User: A binder for the Bet v I/Major latex protein domain-containing protein of Ceratopteris richardii faces a mixed surface, with acidic and basic side chains on helices next to loops containing proline and leucine. How do you pair those charges while covering the nonpolar patches?

The target is: MAAVQLIQVKGEVAQPAEKVWRCLVKYMDTEVQASMPNHFTSIRNVQGPPLTPGSIVMTTYGQEFPHYKFVKFRWDEINHEEHRFKGTVIDGGLLNKHFSHLSCTFNIQPGPTAESCVMVFGIEYVDKHDHAEHHILTEEVEKFISMFEAHLCNKN

The starting minibinder is: MTREQYYFVLDLAEIAIKYDSPELIEIAMRLIDKYLEEDDDDSEENKSFKKKLKQLKIVLEFLYNKLQ

Co-folded model of the target and the binder:
Amino acid sequence: MAAVQLIQVKGEVAQPAEKVWRCLVKYMDTEVQASMPNHFTSIRNVQGPPLTPGSIVMTTYGQEFPHYKFVKFRWDEINHEEHRFKGTVIDGGLLNKHFSHLSCTFNIQPGPTAESCVMVFGIEYVDKHDHAEHHILTEEVEKFISMFEAHLCNKN
Amino acid sequence: MTREQYYFVLDLAEIAIKYDSPELIEIAMRLIDKYLEEDDDDSEENKSFKKKLKQLKIVLEFLYNKLQ
Repeated sequence: MAAVQLIQVKGEVAQPAEKVWRCLVKYMDTEVQASMPNHFTSIRNVQGPPLTPGSIVMTTYGQEFPHYKFVKFRWDEINHEEHRFKGTVIDGGLLNKHFSHLSCTFNIQPGPTAESCVMVFGIEYVDKHDHAEHHILTEEVEKFISMFEAHLCNKN
Repeated sequence: MTREQYYFVLDLAEIAIKYDSPELIEIAMRLIDKYLEEDDDDSEENKSFKKKLKQLKIVLEFLYNKLQ
């Protein structure tokens, strides 16, 4: 019987927590997909109102994320006041190929200064076959954090 | 309130209105209430933010009731 596994990926960002959250909300809006075509070719809300529990967003990926074609992600919880969310991959990505279950949590922790914070991603998964591919999850989240911080430096 | 909190509420409200989402409108109104209640900064900038958020809440409340 396959067990639920949990990993955590952290990245420090040289931006205040509230700016990081504001930018994430904009990225999760269907209007942002064109700004980073090598990473995202489309981000589209496909069911329900965006950024609310129960809604589903579909992301299609560019060359910088070669392990994916698309991911459908359902928001299970989102708290704009506390800067946290939880959601489940319901289709695409590494689901069904390597994992029978894949979900993500996010929160922001204080950084070493008031002008920094730590993005914290929790990844919950169930292996479909064995544990060989979970390092891809860590690598892709680390790549996302780096790309996101670089984008913040180019905006505002 | 901070400048980032102010602009976040504006961005969230814009999305909420664009999609006629009563859930997001309610969240935006709750954040406005929190920021207006907890902020003691008397700067001219913060006074302007408070005034604009009070006005935004009136609009959001109207839209929320219309969507019911």

Expert: The starting model uses two helices. The first runs along target E18, K19, R22 and K26 toward D29, while the second meets the target's P50 loop, H80 and E81. Every structure and outcome here is computed, and none is measured in an assay.

User: Does the candidate Y19N/K34T help or hurt?

Expert: It is predicted to hurt. In the starting design, binder Y19 hydrogen-bonds to target T30 and rests on P50, while binder K34 forms a salt bridge with target E81. Both replacements are shorter, and threonine has no charge. The candidate finds no reliable placement, and either substitution could be responsible.

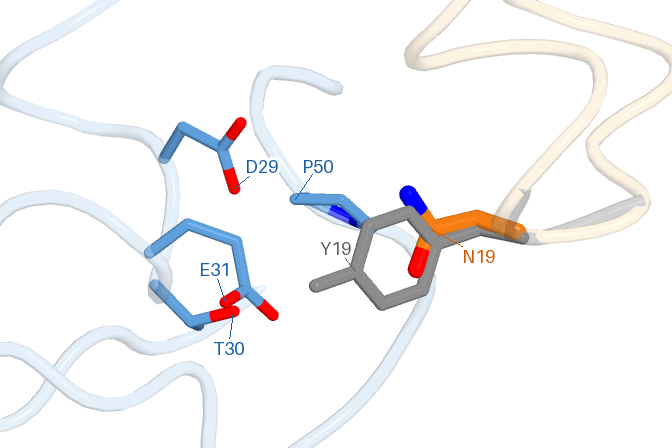
Y19N overlaid on the earlier pose near target T30 and P50, with the old side chain gray, the new one orange and target residues blue. These views use one predicted model apiece and draw its polar contacts as dashes; some don't hold up in repeat predictions, and the text doesn't count them.

User: How does K18A/L24R/I27V stack up against the incumbent?

Expert: Behind it in predicted binding, with an uncertain docking position. Alanine cannot keep binder K18's salt bridge to target E31, and valine shortens the side chain touching target H80. Binder L24 lies against target P50, L51 and T52, a largely nonpolar patch that plausibly suits arginine poorly.

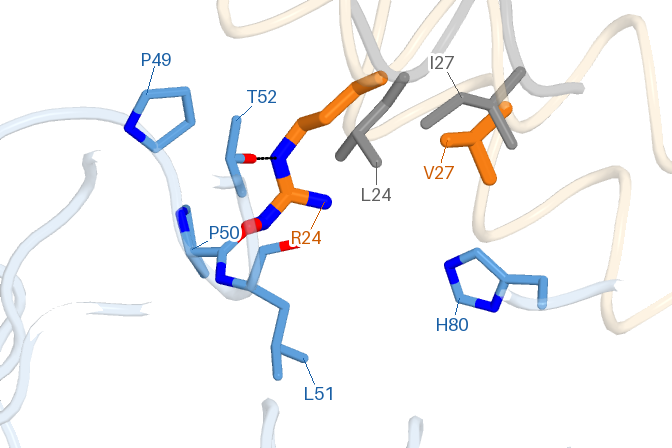
L24R and I27V beside target P50, L51, T52 and H80.

User: Is the effect of Q5R/Y19S/L24Y positive, negative or null?

Expert: Negative for predicted affinity. Binder Q5 hydrogen-bonds to target E18, and arginine could in principle pair there too. But serine removes the ring resting on target P50, and tyrosine adds bulk beside L51. The model settles on no clear arrangement, so these remain possibilities.

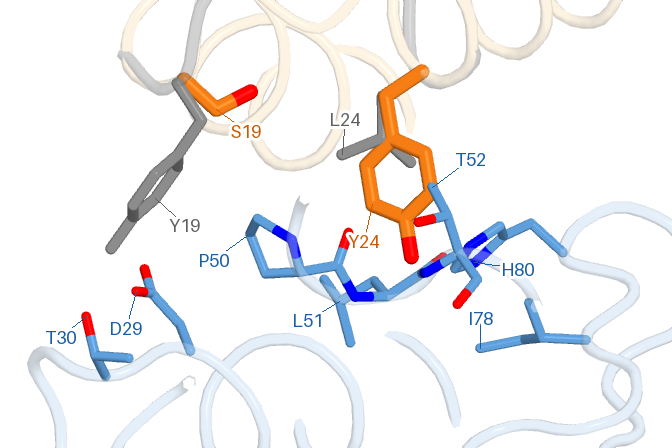
L24Y and Y19S overlaid on the earlier pose near target T30, P50 and L51.

User: Does E4M/F8D/R30H weaken or strengthen the grip?

Expert: It weakens the modelled grip, and the pose is unresolved. Methionine cannot keep binder E4's salt bridge to target R22. Binder F8 covers target W21, R22, V25 and H80, and aspartate there may put a negative charge uncomfortably near target E18. Binder R30 only grazes target E81 at this stage.

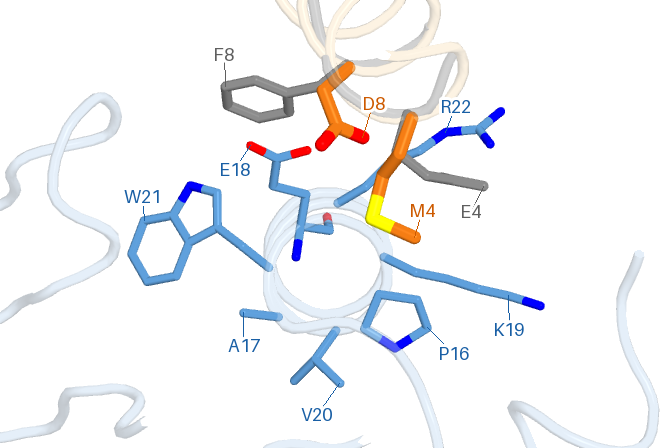
F8D and E4M overlaid on the earlier pose near target E18, K19, W21 and R22.

User: How is binding affected by Y19I/I27Y/R30S?

Expert: Negatively, in the prediction. Isoleucine lacks the hydroxyl that binder Y19 offers target T30, tyrosine may crowd target H80, and serine withdraws a positive charge near E81. With no dependable complex to inspect, these effects cannot be separated.

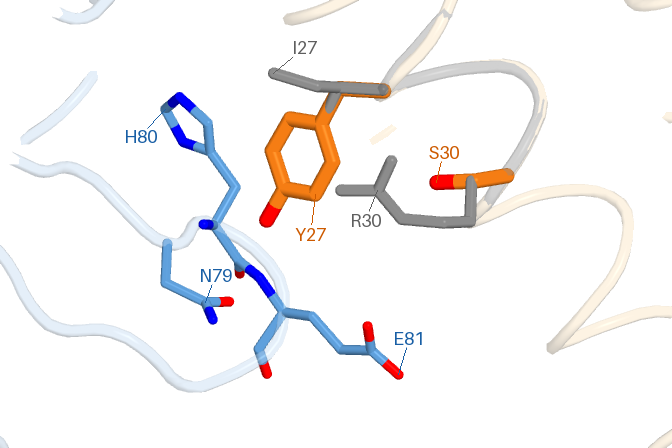
I27Y and R30S overlaid on the earlier pose near target H80 and E81.

User: Would you expect Y19S/E23D/K34V to help the binder engage?

Expert: No, it is expected to hinder engagement, and no convincing pose emerges. Binder E23 merely brushes target P49 and T52. The likelier costs are at binder 19 and 34, where the same pairing of a smaller polar residue and a lost lysine fares poorly in Y19N/K34T.

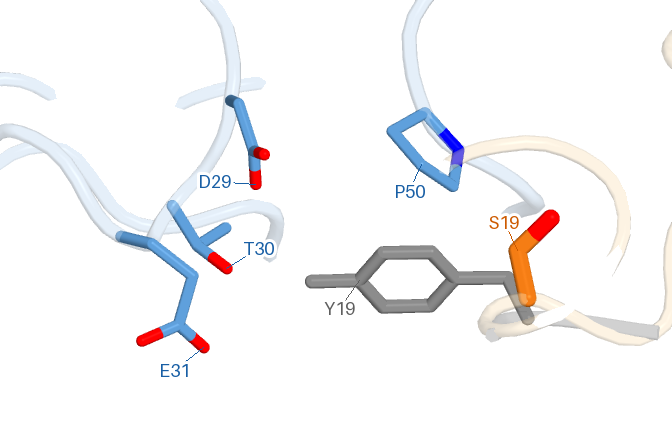
Y19S overlaid on the earlier pose near target T30 and P50.

User: Does E4D/Y7M help or hurt?

Expert: It helps predicted binding, and this candidate becomes the incumbent. Binder D4 still sits against target E18 and K19, and the flexible M7 takes over the tyrosine's packing on target R22. Yet position 4 loses its salt bridge to R22, and binder Q5 loses its hydrogen bond to target E18. The contacts do not explain the gain.

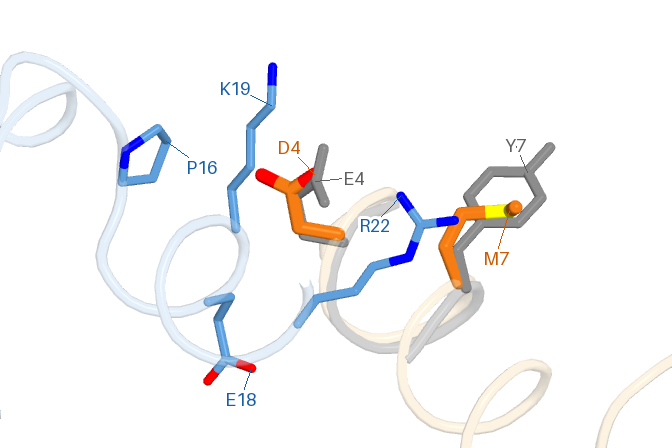
E4D and Y7M beside target E18, K19 and R22.

User: How does F8Y/Y19L compare with the incumbent?

Expert: Far behind it in predicted binding, with no trustworthy placement. Tyrosine adds a hydroxyl where binder F8 fits among target W21, R22, V25 and H80, perhaps without room or a partner for it. Leucine also reshapes binder 19's contact with target P50.

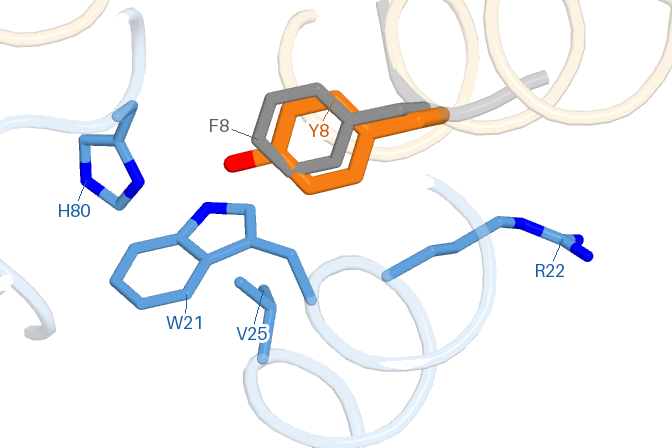
F8Y overlaid on the earlier pose near target W21, R22, V25 and H80.

User: Is D4M/L12S/I15M positive, negative or null for affinity?

Expert: Strongly negative, as computed, and the docking is uncertain. Methionine removes binder D4's charge beside target K19, while serine takes away the nonpolar bulk that binder L12 sets against target H80. Binder I15 only skims target V25, P50 and L51 in the incumbent.

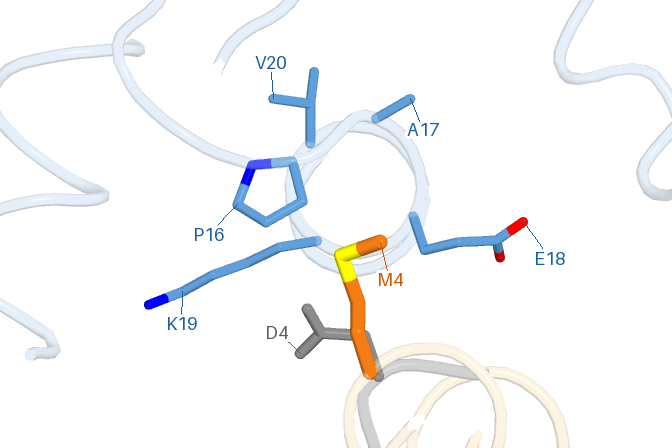
D4M overlaid on the earlier pose near target P16, E18 and K19.

User: Does D4Y/L12A/Y19N loosen or tighten the hold?

Expert: It is predicted to loosen it greatly. A large ring replaces the small acid beside target E18 and K19, and the side chains meeting target H80 and P50 both shrink. Lost packing is a reasonable inference, though there is no well-defined complex to confirm it.

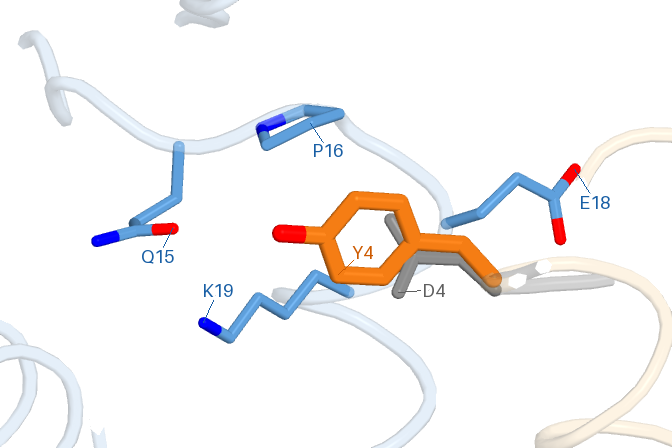
D4Y overlaid on the earlier pose near target P16, E18 and K19.

User: What does L12V/R30K do to binding?

Expert: Predicted binding falls sharply, and the binder has no settled position. Both substitutions are conservative, but valine may not reach target H80 as leucine does. In the incumbent, binder R30 forms a salt bridge with target E81, and lysine keeps the charge without arginine's reach or broad hydrogen-bonding group.

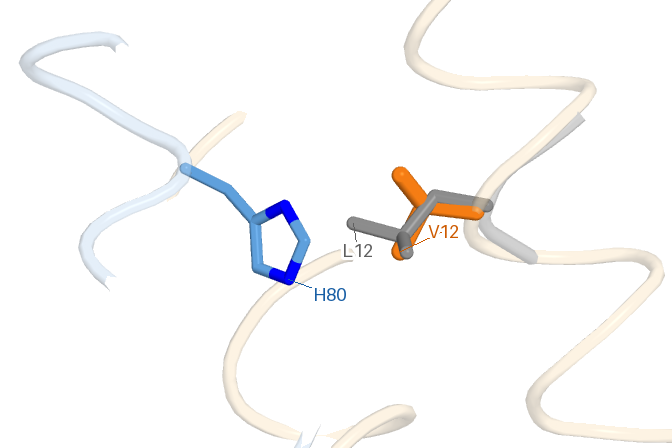
L12V overlaid on the earlier pose beside target H80.

User: Would you expect F8S/S21V/I27D to aid engagement?

Expert: Yes, it is predicted to help, and it becomes the incumbent. Binder S8 gives up the ring's contacts with target W21, V25 and H80, but stays against R22 and hydrogen-bonds to E18. Binder V21 keeps the contact with target P49, and D27 the one with H80. Elsewhere, binder L31 gains H80, K34 hydrogen-bonds to the backbone of target E81, and L24 leaves target T52. A small, neutral hydrogen-bond donor may suit position 8 better than an acid or a ring, although no substitution is isolated.

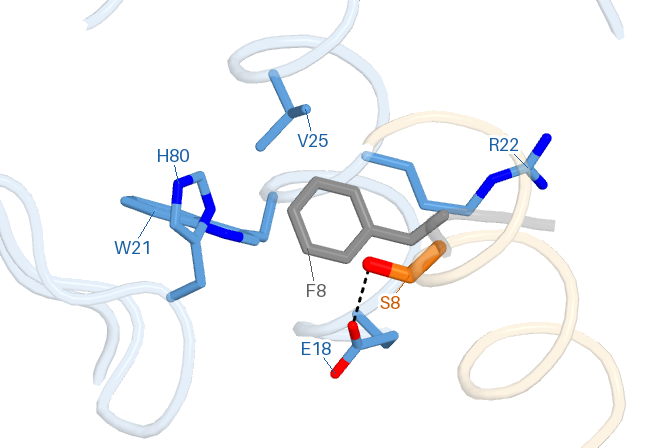
F8S among target E18, W21, R22, V25 and H80.

User: Does R3K/E23Q/F62K help or hurt?

Expert: It helps in the prediction, so all three substitutions carry forward. Binder Q23 lies on target T52 as the glutamate does, and binder D11 gains packing against target R22. Binder positions 3 and 62 make no lasting target contact before or after, so the interface offers little explanation.

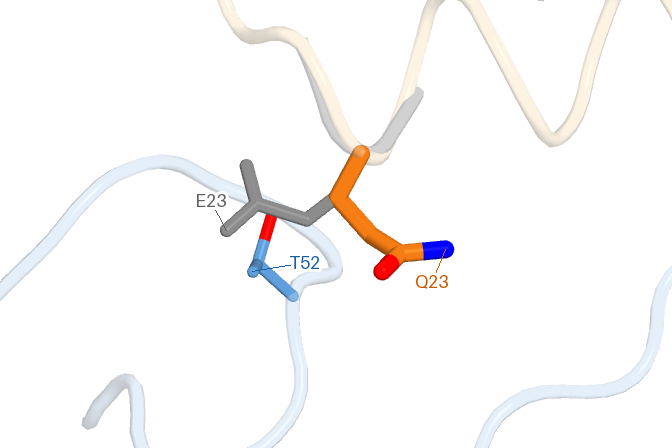
E23Q beside target T52.

User: Where does Q5E/K18R/Y35R stand against the incumbent?

Expert: Far behind on predicted binding, without a credible pose. Binder Q5 rests on target E18, so glutamate would bring like charges together. Arginine also replaces binder Y35, which now hydrogen-bonds to that same E18. Binder K18 has no persistent contact to lose, which points suspicion toward the other two.

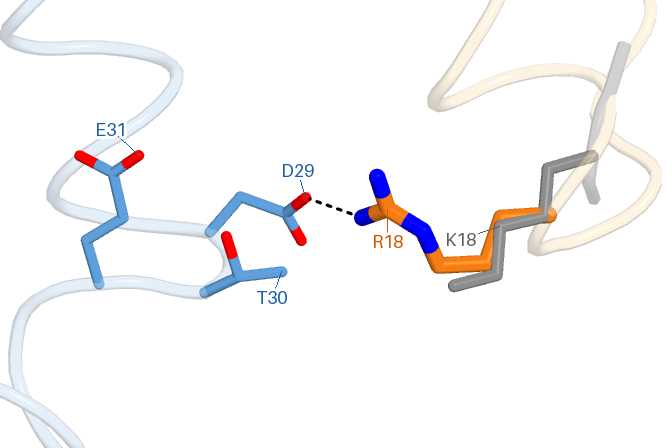
K18R near target D29, T30 and E31.

User: Is the effect of Y19D/R30E positive, negative or null?

Expert: Negative for computed affinity, and the binder docks differently. In the incumbent, binder Y19 hydrogen-bonds to target D29 and covers P50, while binder R30 pairs with target E81. Both new acids would face acids, which may drive the move. In the new pose, binder D19 forms a salt bridge with target R44, and E30 just grazes target K69.

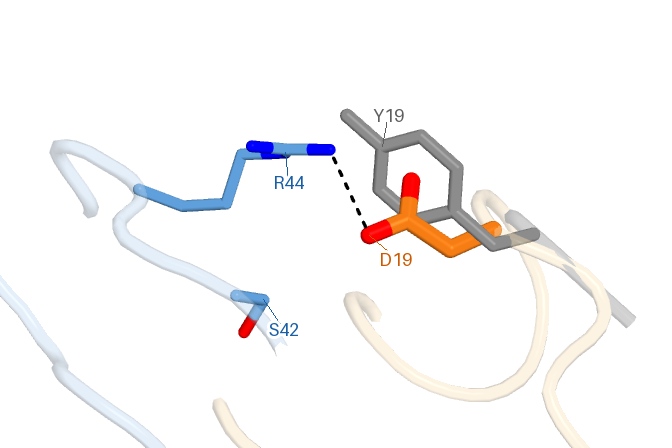
Y19D near target S42 and R44, with the old binder overlaid on the new pose.

User: Does Q5E/L12H/R30K weaken or strengthen the grip?

Expert: The predicted grip is much weaker, and the placement is unreliable. This again puts an acid beside target E18 and shortens the partner of target E81, while a polar ring replaces the leucine on target H80. Every candidate changing binder L12 so far does very badly, though always with other substitutions alongside.

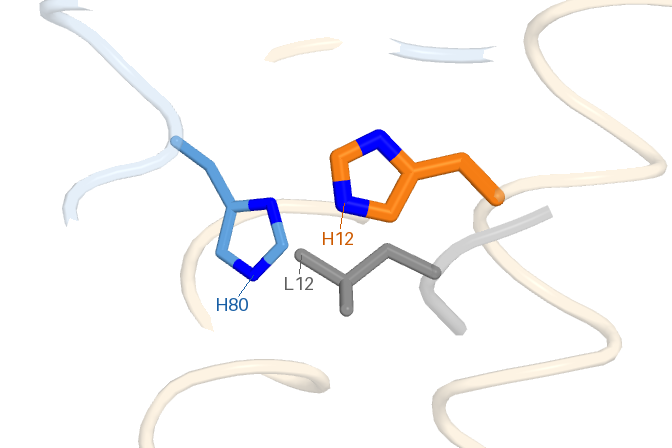
L12H beside target H80.

User: How is binding affected by K18R/Y19V/D39S?

Expert: Positively, by prediction, making this the incumbent. Binder R18 forms a salt bridge with target D29, where lysine has no stable partner. Binder V19 loses the tyrosine's hydrogen bond to D29 but still covers target P50, and binder Y35 adds packing on target E18. Position 39, in a binder loop, stays clear of the target. Arginine may take over the polar job, freeing position 19 to be small and nonpolar. That could explain why isoleucine and leucine fare poorly there without it, though their companion substitutions could too.

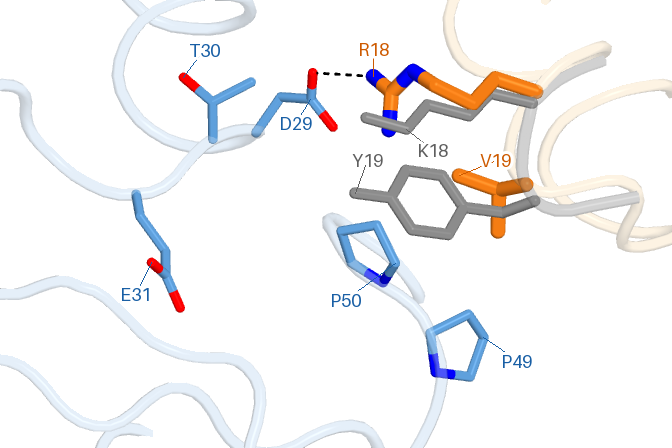
Y19V and K18R near target D29, P49 and P50.

User: Would you expect D11S/I15F/L24F to improve engagement?

Expert: No, it is expected to hinder it severely, and no clear pose results. Serine cannot keep binder D11's salt bridge to target R22 and offers less surface to K26. The two rings may be too bulky where binder I15 meets target D29 and binder L24 meets target L51.

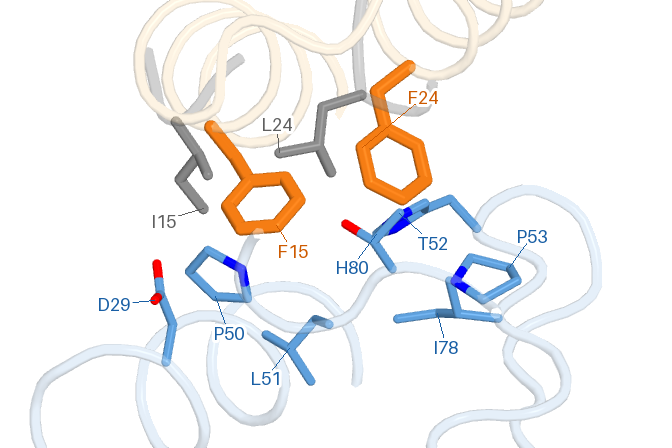
L24F and I15F near target D29, P50, L51 and H80.

User: Does D11E/I15L/V21N help or hurt?

Expert: It hurts predicted binding, so the incumbent stays. Binder E11 keeps the salt bridge to target R22 but loses K26. Binder L15 shifts from target D29 to L51, which binder L24 stops touching, and N21 remains on target P49. Binder D4 gains a salt bridge to R22, apparently too little to offset the altered packing.

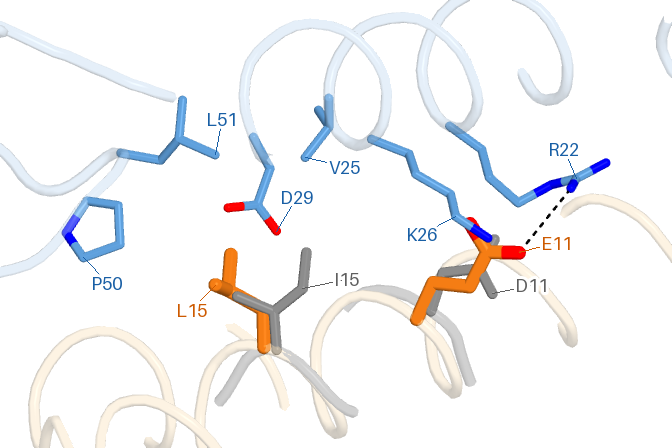
D11E and I15L near target R22, K26, D29 and L51.

User: Which design is best overall?

Expert: The one combining E4D/Y7M, F8S/S21V/I27D, R3K/E23Q/F62K and K18R/Y19V/D39S. Its predicted binding is far better than the starting design's, and its interface is modelled with confidence.

Its sequence is: MTKDQYMSVLDLAEIAIRVDVPQLIEDAMRLIDKYLEESDDDSEENKSFKKKLKQLKIVLEKLYNKLQ

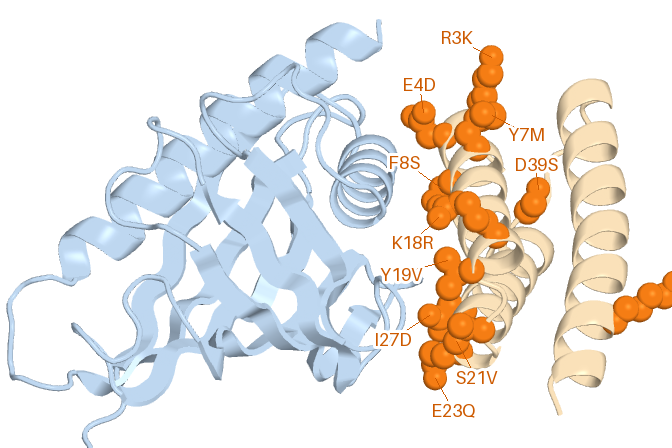
The final complex, with the target pale blue, the binder pale orange and side chains that differ from the start shown as orange spheres.

User: What does this target want from a binder?

Expert: The predictions favor matched charges around compact nonpolar contacts, although the substitutions come in groups, so each preference is an inference. Binder D11 pairs with target R22, R18 with target D29, and R30 with target E81, whose backbone also accepts a hydrogen bond from binder K34. Target E18 takes neutral hydrogen-bond donors, binder S8 and Y35, with Q5 alongside. Nearby, a short acid at binder 4 lies against target K19, and M7 covers R22.

For packing, the predictions favor leucines at binder 12 and 31 against target H80, with D27 beside them, and isoleucine at 15 against target D29. Binder V21, V19, L24 and Q23 cover target P49, P50, L51 and T52, respectively.

They disfavor acids at binder 5, 8, 19 and 30, aromatic rings at 15 and 24, and removing the charge at 4, 11 or 34. Replacing L12 or R30 is best avoided, even with a close relative.